# Designing a minibinder against molybdopterin synthase

The target is the catalytic subunit of a bacterial molybdopterin synthase, an enzyme of molybdenum cofactor biosynthesis.

Target sequence: MIEIQVTTEKIPPLQNDDSHTADGAELIFHGRVREEEDGKKLSGIFYEHYEEMAENELQKLAEKTVQKFPISGLSCVHRVGFVQNGEASLRVVIWSKHRAESLEAMAWFISELKTHVPIWKKAVLMRD

The site centres on the target's stretch from Glu112 to Lys122, which leaves a helix at His116, passes through a loop at Val117 and Pro118, and enters a strand carrying Trp120. Target Tyr50 and Met53 extend this surface, and charged residues line its edges.

Starting binder, 63 residues: MKLEDAKNMNKEELIKASKEAMKKAIALKGKDPEEGLYYFQLANQIIKKYGLEEERDDIFSRN

Modelled complex:
């Protein structure tokens, strides 16, 4: 029901998962590194974190989300370290019976993630 | 500082307070992670409560 991960590894391609037979909605969000910010080209973003605390806070947030919204499950993978432009640094998947629950939960979860989970970014500018 | 102390600040003061909190959070990494977490969350709570999302990259920059 809840799966969370903080990893240095590239986020793998989505695999088809037909086990959510009671759910009519599967909402997927990717946070991706853009090639440009504020008119400057990036090679990527470097994500720093408080180790154990980042995972603990992410787990607590996922639990709060499932308690607050009528969703069936939540999966979250956040990368740390260097993430090159074009790649996803974050994937969140939420399952629910109807789409409204997933949409509301996703908006809330992403906002709270940015507030509470100690992972932060530093832009890595393209050299030359 | 506490989040309540920010209620009387103007935008420039809010940006400065959030930057200072984030600098404290980074400086406490590897030293006092619980206090560092407090300041990390304080910086982001100020950003969220006062609508500073467009200033977030500047606030989190290392200068």
């Amino acid at each position: 029901m809840i799966e969370i991960q903080v990893t240095t590894e590239k986020i793998p391609p989505l695999q088809n998962d037909d086990s959510h037979t009671a759910d009519g909605a599967e909402l997927i969000f990717h946070g991706r590194v853009r090639e440009e910010e504020d008119g400057k080209k990036l090679s990527g973003i470097f994500y720093e974190h408080y180790e154990e605390m980042a995972e603990n806070e992410l787990q607590k947030l996922a639990e709060k989300t499932v308690q607050k919204f009528p969703i069936s499950g939540l999966s979250c993978v956040h990368r740390v370290g260097f993430v090159q432009n074009g790649e996803a640094s974050l994937r969140v998947v939420i399952w629910s019976k109807h789409r409204a629950e997933s949409l509301e939960a996703m908006a809330w979860f992403i906002s709270e993630l940015k507030t509470h989970v100690p992972i932060w970014k530093k832009a890595v500018l393209m050299r030359d | 500082m506490k989040l309540e102390d920010a209620k009387n600040m103007n935008k420039e003061e809010l940006i400065k307070a959030s930057k200072e909190a984030m600098k404290k959070a980074i400086a406490l990494k590897g030293k006092d992670p619980e206090e560092g977490l407090y300041y990390f969350q304080l910086a982001n709570q100020i950003i969220k409560k006062y609508g500073l999302e467009e200033e977030r990259d500047d606030i989190f920059s290392r200068n």

The binder's helix 2 meets target Tyr50 and Trp120, helix 3 runs across the site, and helix 4 reaches target Trp120 and Lys121. All structures and binding changes here are computed predictions, not laboratory measurements. Each candidate is made from, and compared with, the baseline, meaning the best design so far.

## Helix 3 across the site

The first candidate changes binder glutamine 45, which only grazes target Thr115 and His116, to phenylalanine. This variant is predicted to keep roughly the affinity of the baseline. The ring rests against both target residues, but the added contact brings no clear benefit, and the starting design remains the baseline.

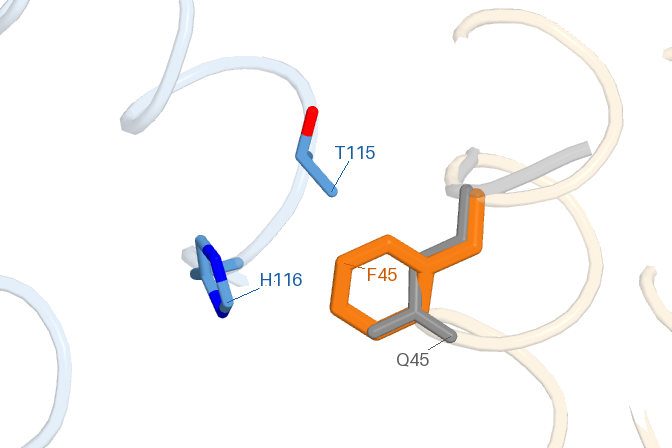
Glutamine 45 to phenylalanine beside target Thr115 and His116, with the old side chain gray, the new one orange and target residues blue. The close-ups each come from a single predicted structure, whose polar contacts are dashed; the text follows the consensus of the predictions, so the two can differ.

Binder glycine 36, in light contact with target Tyr50, is changed to glutamine. One would expect this variant to bind more weakly than the baseline, and it is dropped. Its placement on the target is uncertain, so no new contacts can be read. Glycine may allow a close approach that a longer side chain obstructs.

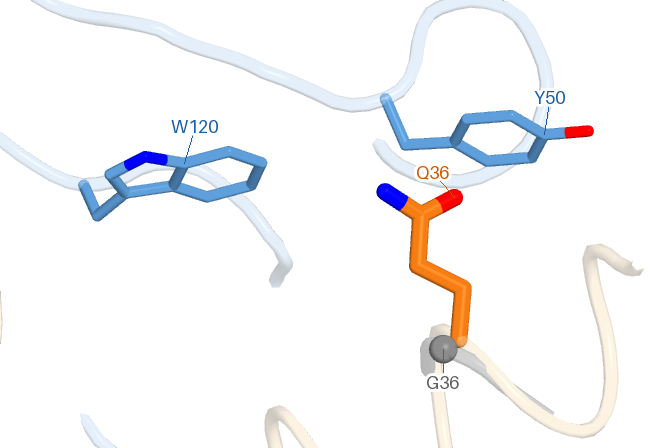
Glycine 36 to glutamine, with target Tyr50 and Trp120.

The next candidate pairs phenylalanine 40 to asparagine with lysine 48 to leucine. Binder Phe40 lies against target Val117, Pro118 and Trp120, while binder Lys48 forms a salt bridge with target Glu112. With both mutations installed, the design is predicted to be an inferior binder, and neither is kept. No reliable arrangement of the complex emerges. A hydrophobic contact and a charge pair are removed together, so this candidate cannot separate their effects.

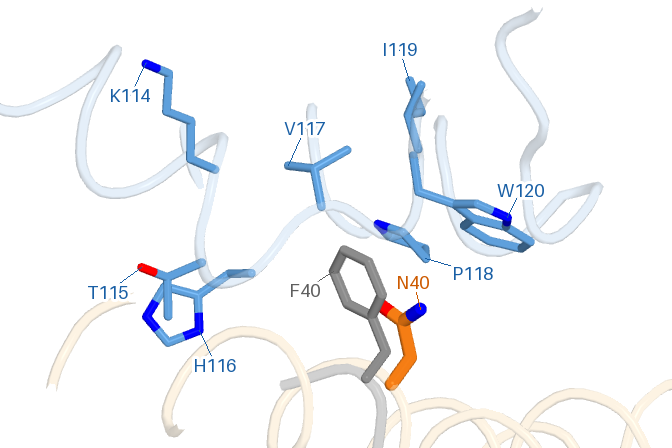
Phenylalanine 40 to asparagine, with the target stretch from Lys114 to Trp120.

Phenylalanine 40 to threonine replaces the same ring on target Val117, Pro118 and Trp120, this time as the only mutation. The result is modelled as a looser binder than the baseline and is set aside. Again the binder has no dependable position, probably because a small, partly polar side chain cannot cover the patch.

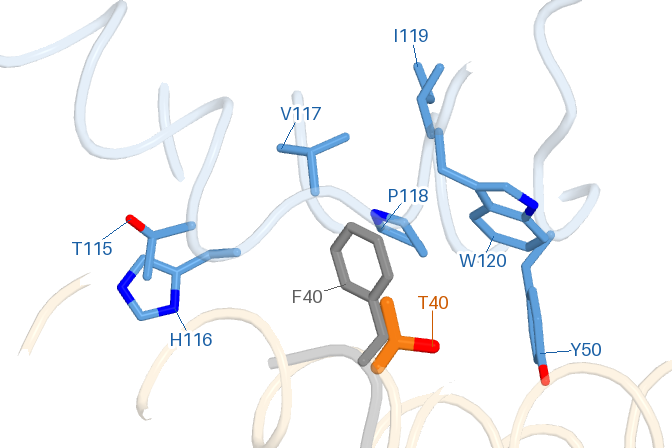
Phenylalanine 40 to threonine, with target residues including Val117, Pro118 and Trp120.

## Around the rim

Binder Glu34 just brushes target Met53. Changing glutamate 34 to methionine is predicted to make little difference to binding, so the baseline stands. The two methionines now pack together, and binder Pro33 gains contact with target Tyr50. As at position 45, extra packing at a lightly engaged position seems to be worth little.

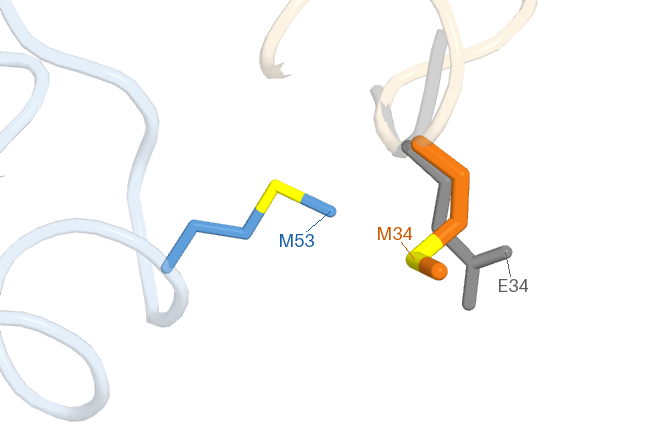
Glutamate 34 to methionine, with target Met53.

Arginine 62 to histidine alters a residue in the binder's tail that forms a salt bridge with target Glu48. The computed effect on binding is about neutral, and arginine stays. The histidine makes no lasting contact with the target, which suggests that the bridge contributes little here.

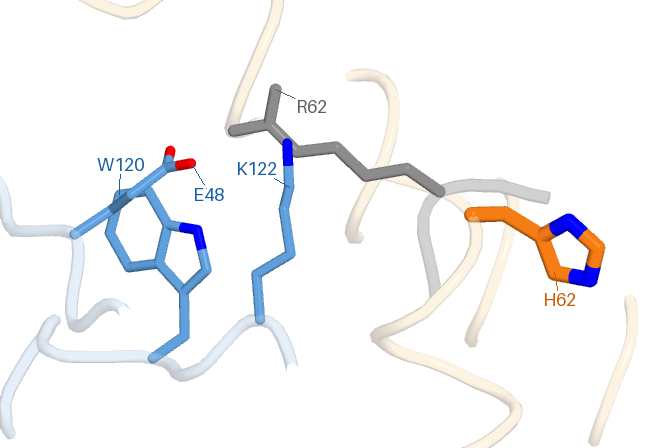
Arginine 62 to histidine, with target Glu48, Trp120 and Lys122.

Lysine 48 to tyrosine replaces the binder's salt-bridge partner for target Glu112. The variant is expected to retain about the baseline's affinity and is not adopted. Tyrosine leans on target Lys114 instead. Either this contact makes up for the lost bridge, or neither matters much.

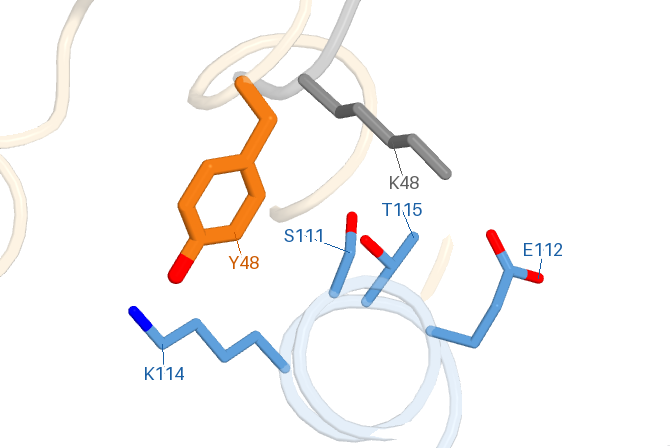
Lysine 48 to tyrosine, with target Ser111, Glu112, Lys114 and Thr115.

Glutamine 45 to arginine returns to the binder position that skims target Thr115 and His116. One would expect this variant to bind about as tightly as the baseline, which is unchanged. Arginine touches the same pair just as lightly. With amide, aromatic and charged side chains faring alike, the position appears permissive.

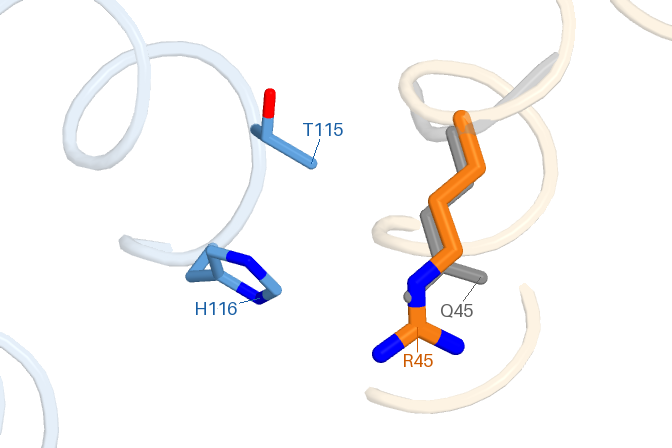
Glutamine 45 to arginine, with target Thr115 and His116.

## The surface around target Pro118

Phenylalanine 40 to asparagine now comes alone, taking the binder's ring off target Val117, Pro118 and Trp120. With it installed, the design is predicted to be a poorer binder, and phenylalanine is retained. The complex cannot be modelled with confidence. This mutation is thus enough to cause a loss without any change at binder position 48, and like threonine it points to a need for a large nonpolar group.

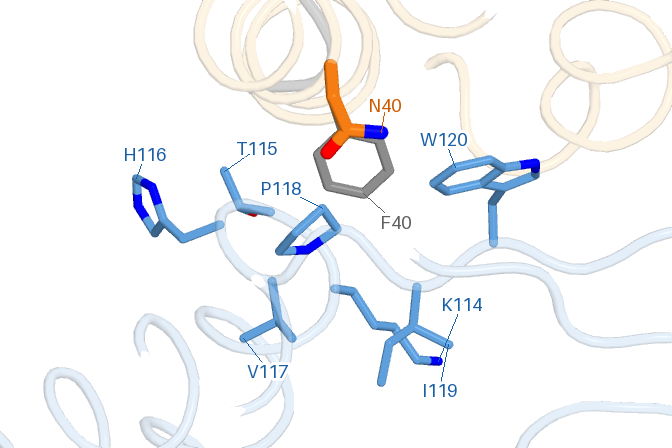
Phenylalanine 40 to asparagine, with target residues Lys114 through Trp120.

Leucine 37 to histidine changes a binder residue that sits against target Met53, Glu57 and Pro118. The result is a tighter predicted binder and becomes the baseline. Histidine keeps those contacts and adds a hydrogen bond to the backbone of target His116. Binder Phe40 now also touches that residue, and binder Gln41 moves its hydrogen bond from that residue's backbone to its side chain. Binder Pro33 trades target Met53 for Tyr50. The likely advantage is that histidine can both pack and hydrogen-bond, suiting a spot where nonpolar side chains border accessible backbone.

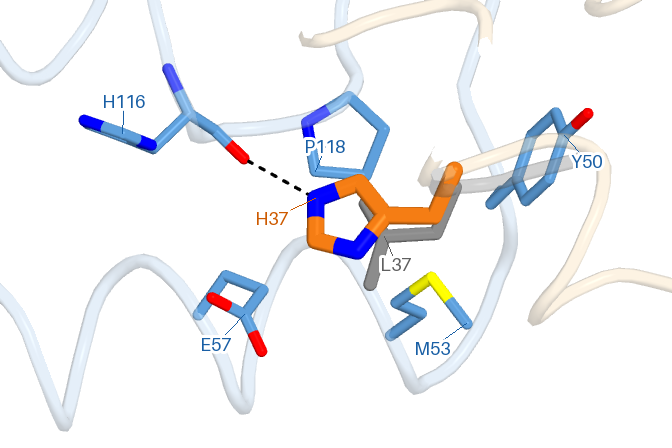
Leucine 37 to histidine, with target Tyr50, Met53, Glu57, His116 and Pro118.

## Helix 3 and the binder's tail

Histidine 37 to leucine is combined with arginine 62 to glycine. In the baseline, binder His37 contacts target Met53, Glu57, Pro118 and the His116 backbone, while binder Arg62 pairs with target Glu48. Together the mutations make predicted binding worse, and both are discarded. Leucine preserves the packing but not the hydrogen bond, glycine has no stable contact, and binder Ile26 and Phe40 lose touch with target Trp120 and His116, respectively. Either mutation could contribute.

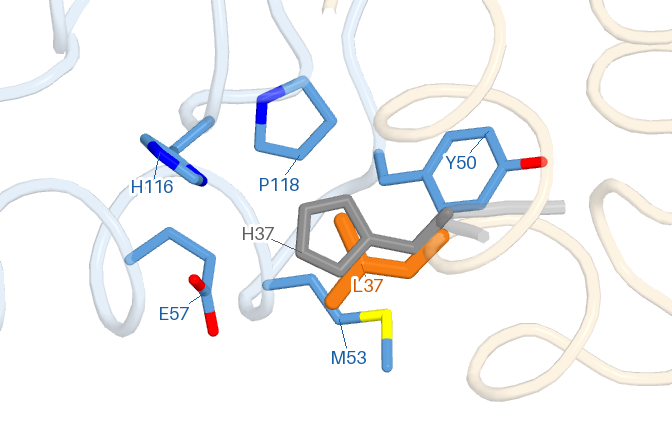
Histidine 37 to leucine, with target Tyr50, Met53, Glu57, His116 and Pro118.

Arginine 62 to glycine alone removes the partner of target Glu48 while leaving binder His37 in place. The computed effect is a reduction in binding, so the baseline holds. Glycine finds no steady partner and the binder shifts. Its Ile26 leaves target Trp120 and its Pro33 leaves target Tyr50, although its His37 and Asn44 gain hydrogen bonds to target Glu57 and His116. Histidine at position 62 gives up the salt bridge without evident cost in the starting design, so glycine's flexibility may be the problem more than the missing charge.

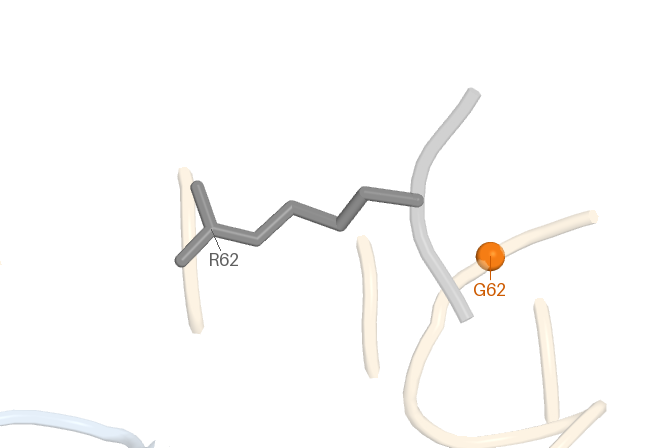
Arginine 62 to glycine, with the old binder laid onto the new pose.

## Contacts around target Trp120

Binder phenylalanine 60, which rests on target Trp120 from helix 4, is changed to glutamate. This variant is predicted to gain a great deal of affinity and becomes the baseline. The glutamate itself only grazes target Trp120 and Lys121. Elsewhere, binder Phe40 reaches target Ile119, binder Arg56 meets target Lys114, and binder Asp57 forms a salt bridge with target Arg34. A negative charge may suit the neighbourhood of target Lys121 and let helix 4 settle differently, though the glutamate's own contacts do not explain so large a gain.

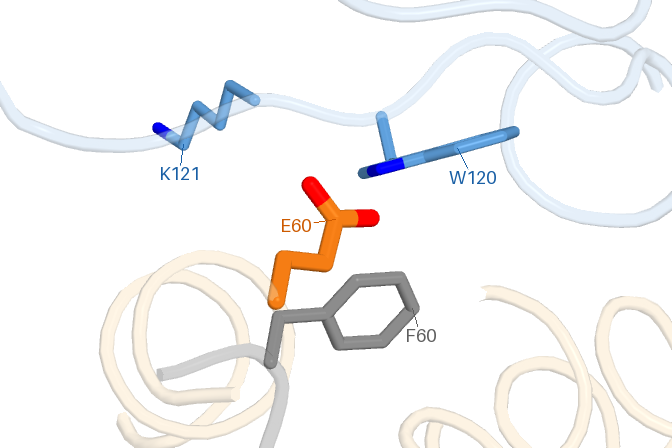
Phenylalanine 60 to glutamate, with target Trp120 and Lys121.

Glutamate 60 to methionine replaces that light contact on target Trp120 and Lys121 with an uncharged chain of similar length. One would expect weaker binding than the baseline's, and glutamate stays. Methionine touches the same pair just as faintly, while binder Asp57 loses its packing against target Glu37. Since both methionine and phenylalanine trail glutamate, charge or polarity probably matters here beyond simply removing a ring.

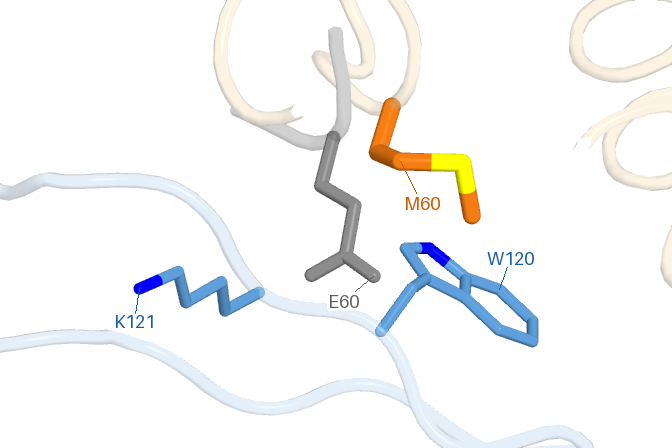
Glutamate 60 to methionine, with target Trp120 and Lys121.

Phenylalanine 40 to tyrosine adds a hydroxyl to the binder ring that now contacts every target residue from His116 to Trp120. With tyrosine installed, the design is predicted to be a far inferior binder and is rejected. Tyrosine hydrogen-bonds to the backbone of target Val117 and Ile119 and keeps the packing, except with target His116. Those bonds may not repay the cost of stripping water from the hydroxyl and fitting it into a snug space. New hydrogen bonds alone are no evidence of a better design.

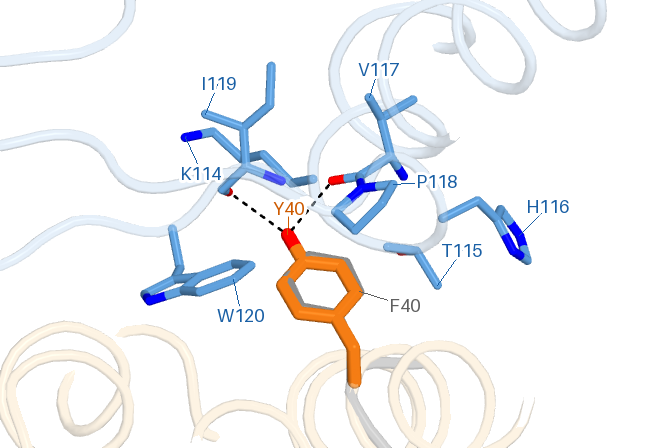
Phenylalanine 40 to tyrosine, with target residues including His116, Val117, Ile119 and Trp120.

On helix 2, binder methionine 22 lies against target Trp120 and is changed to tryptophan. The result is modelled as a looser binder than the baseline, so methionine is kept. The new ring still meets target Trp120, and binder Lys29 and Glu53 gain salt bridges to target Glu48 and Lys114. However, binder Phe40 loses target Ile119, binder Asn44 and Arg56 lose their packing on target Lys114, and binder Asp57 approaches the like-charged target Asp38. The larger side chain plausibly disturbs the fit across the site.

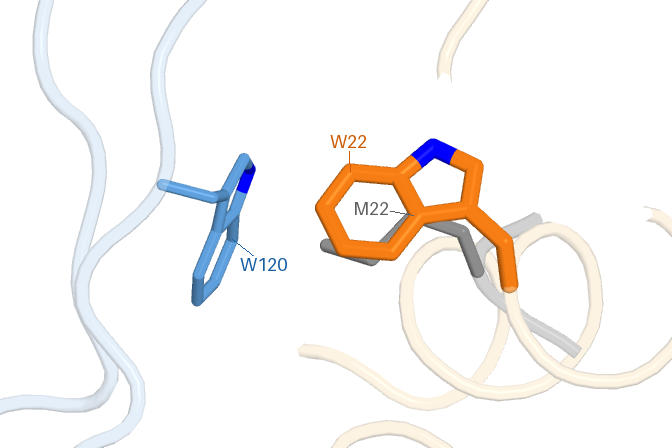
Methionine 22 to tryptophan, with target Trp120.

## Beside target Tyr50 and His116

Proline 33 to glutamine comes together with glutamine 41 to valine. Binder Pro33 rests on target Tyr50, and binder Gln41 hydrogen-bonds to target His116. The pair is predicted to make the design bind better, and both mutations are carried forward. Binder Gln33 keeps the contact with target Tyr50, while binder Val41 packs against target His116 in place of the hydrogen bond. Nonpolar contact may suit that histidine ring, or losing proline may relax helix 3, but neither mutation is tested alone.

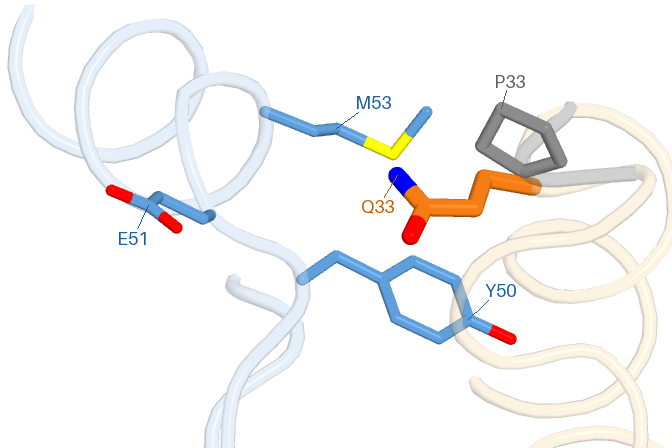
Proline 33 to glutamine, with target Tyr50, Glu51 and Met53.

## The whole interface

The best design carries leucine 37 to histidine, phenylalanine 60 to glutamate, proline 33 to glutamine and glutamine 41 to valine. It is predicted to bind far better than the starting design, with a confidently modelled interface.

Final sequence: MKLEDAKNMNKEELIKASKEAMKKAIALKGKDQEEGHYYFVLANQIIKKYGLEEERDDIESRN

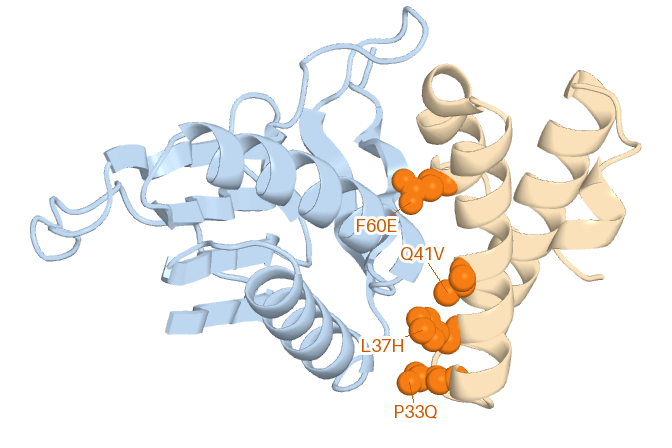
The final complex, with the target pale blue, the binder pale orange and side chains that differ from the start as orange spheres.

The predictions favor a binder anchored by phenylalanine at position 40, lying on the target's His116 to Trp120 stretch. Beside it they favor histidine at 37, which combines packing with a hydrogen bond to the target backbone. Binder Met22 and Ile26 cover target Trp120, while position 60, near target Lys121, does better with glutamate than with either nonpolar residue tried. Glutamine at 33 and valine at 41 are favored as a pair.

The mutations to avoid, by these predictions, are small polar residues or especially tyrosine at binder position 40, glutamine in place of Gly36, tryptophan at 22 and glycine at 62. Binder positions 34, 45 and 48 tolerate the single mutations tried, but added packing there brings no expected gain in affinity.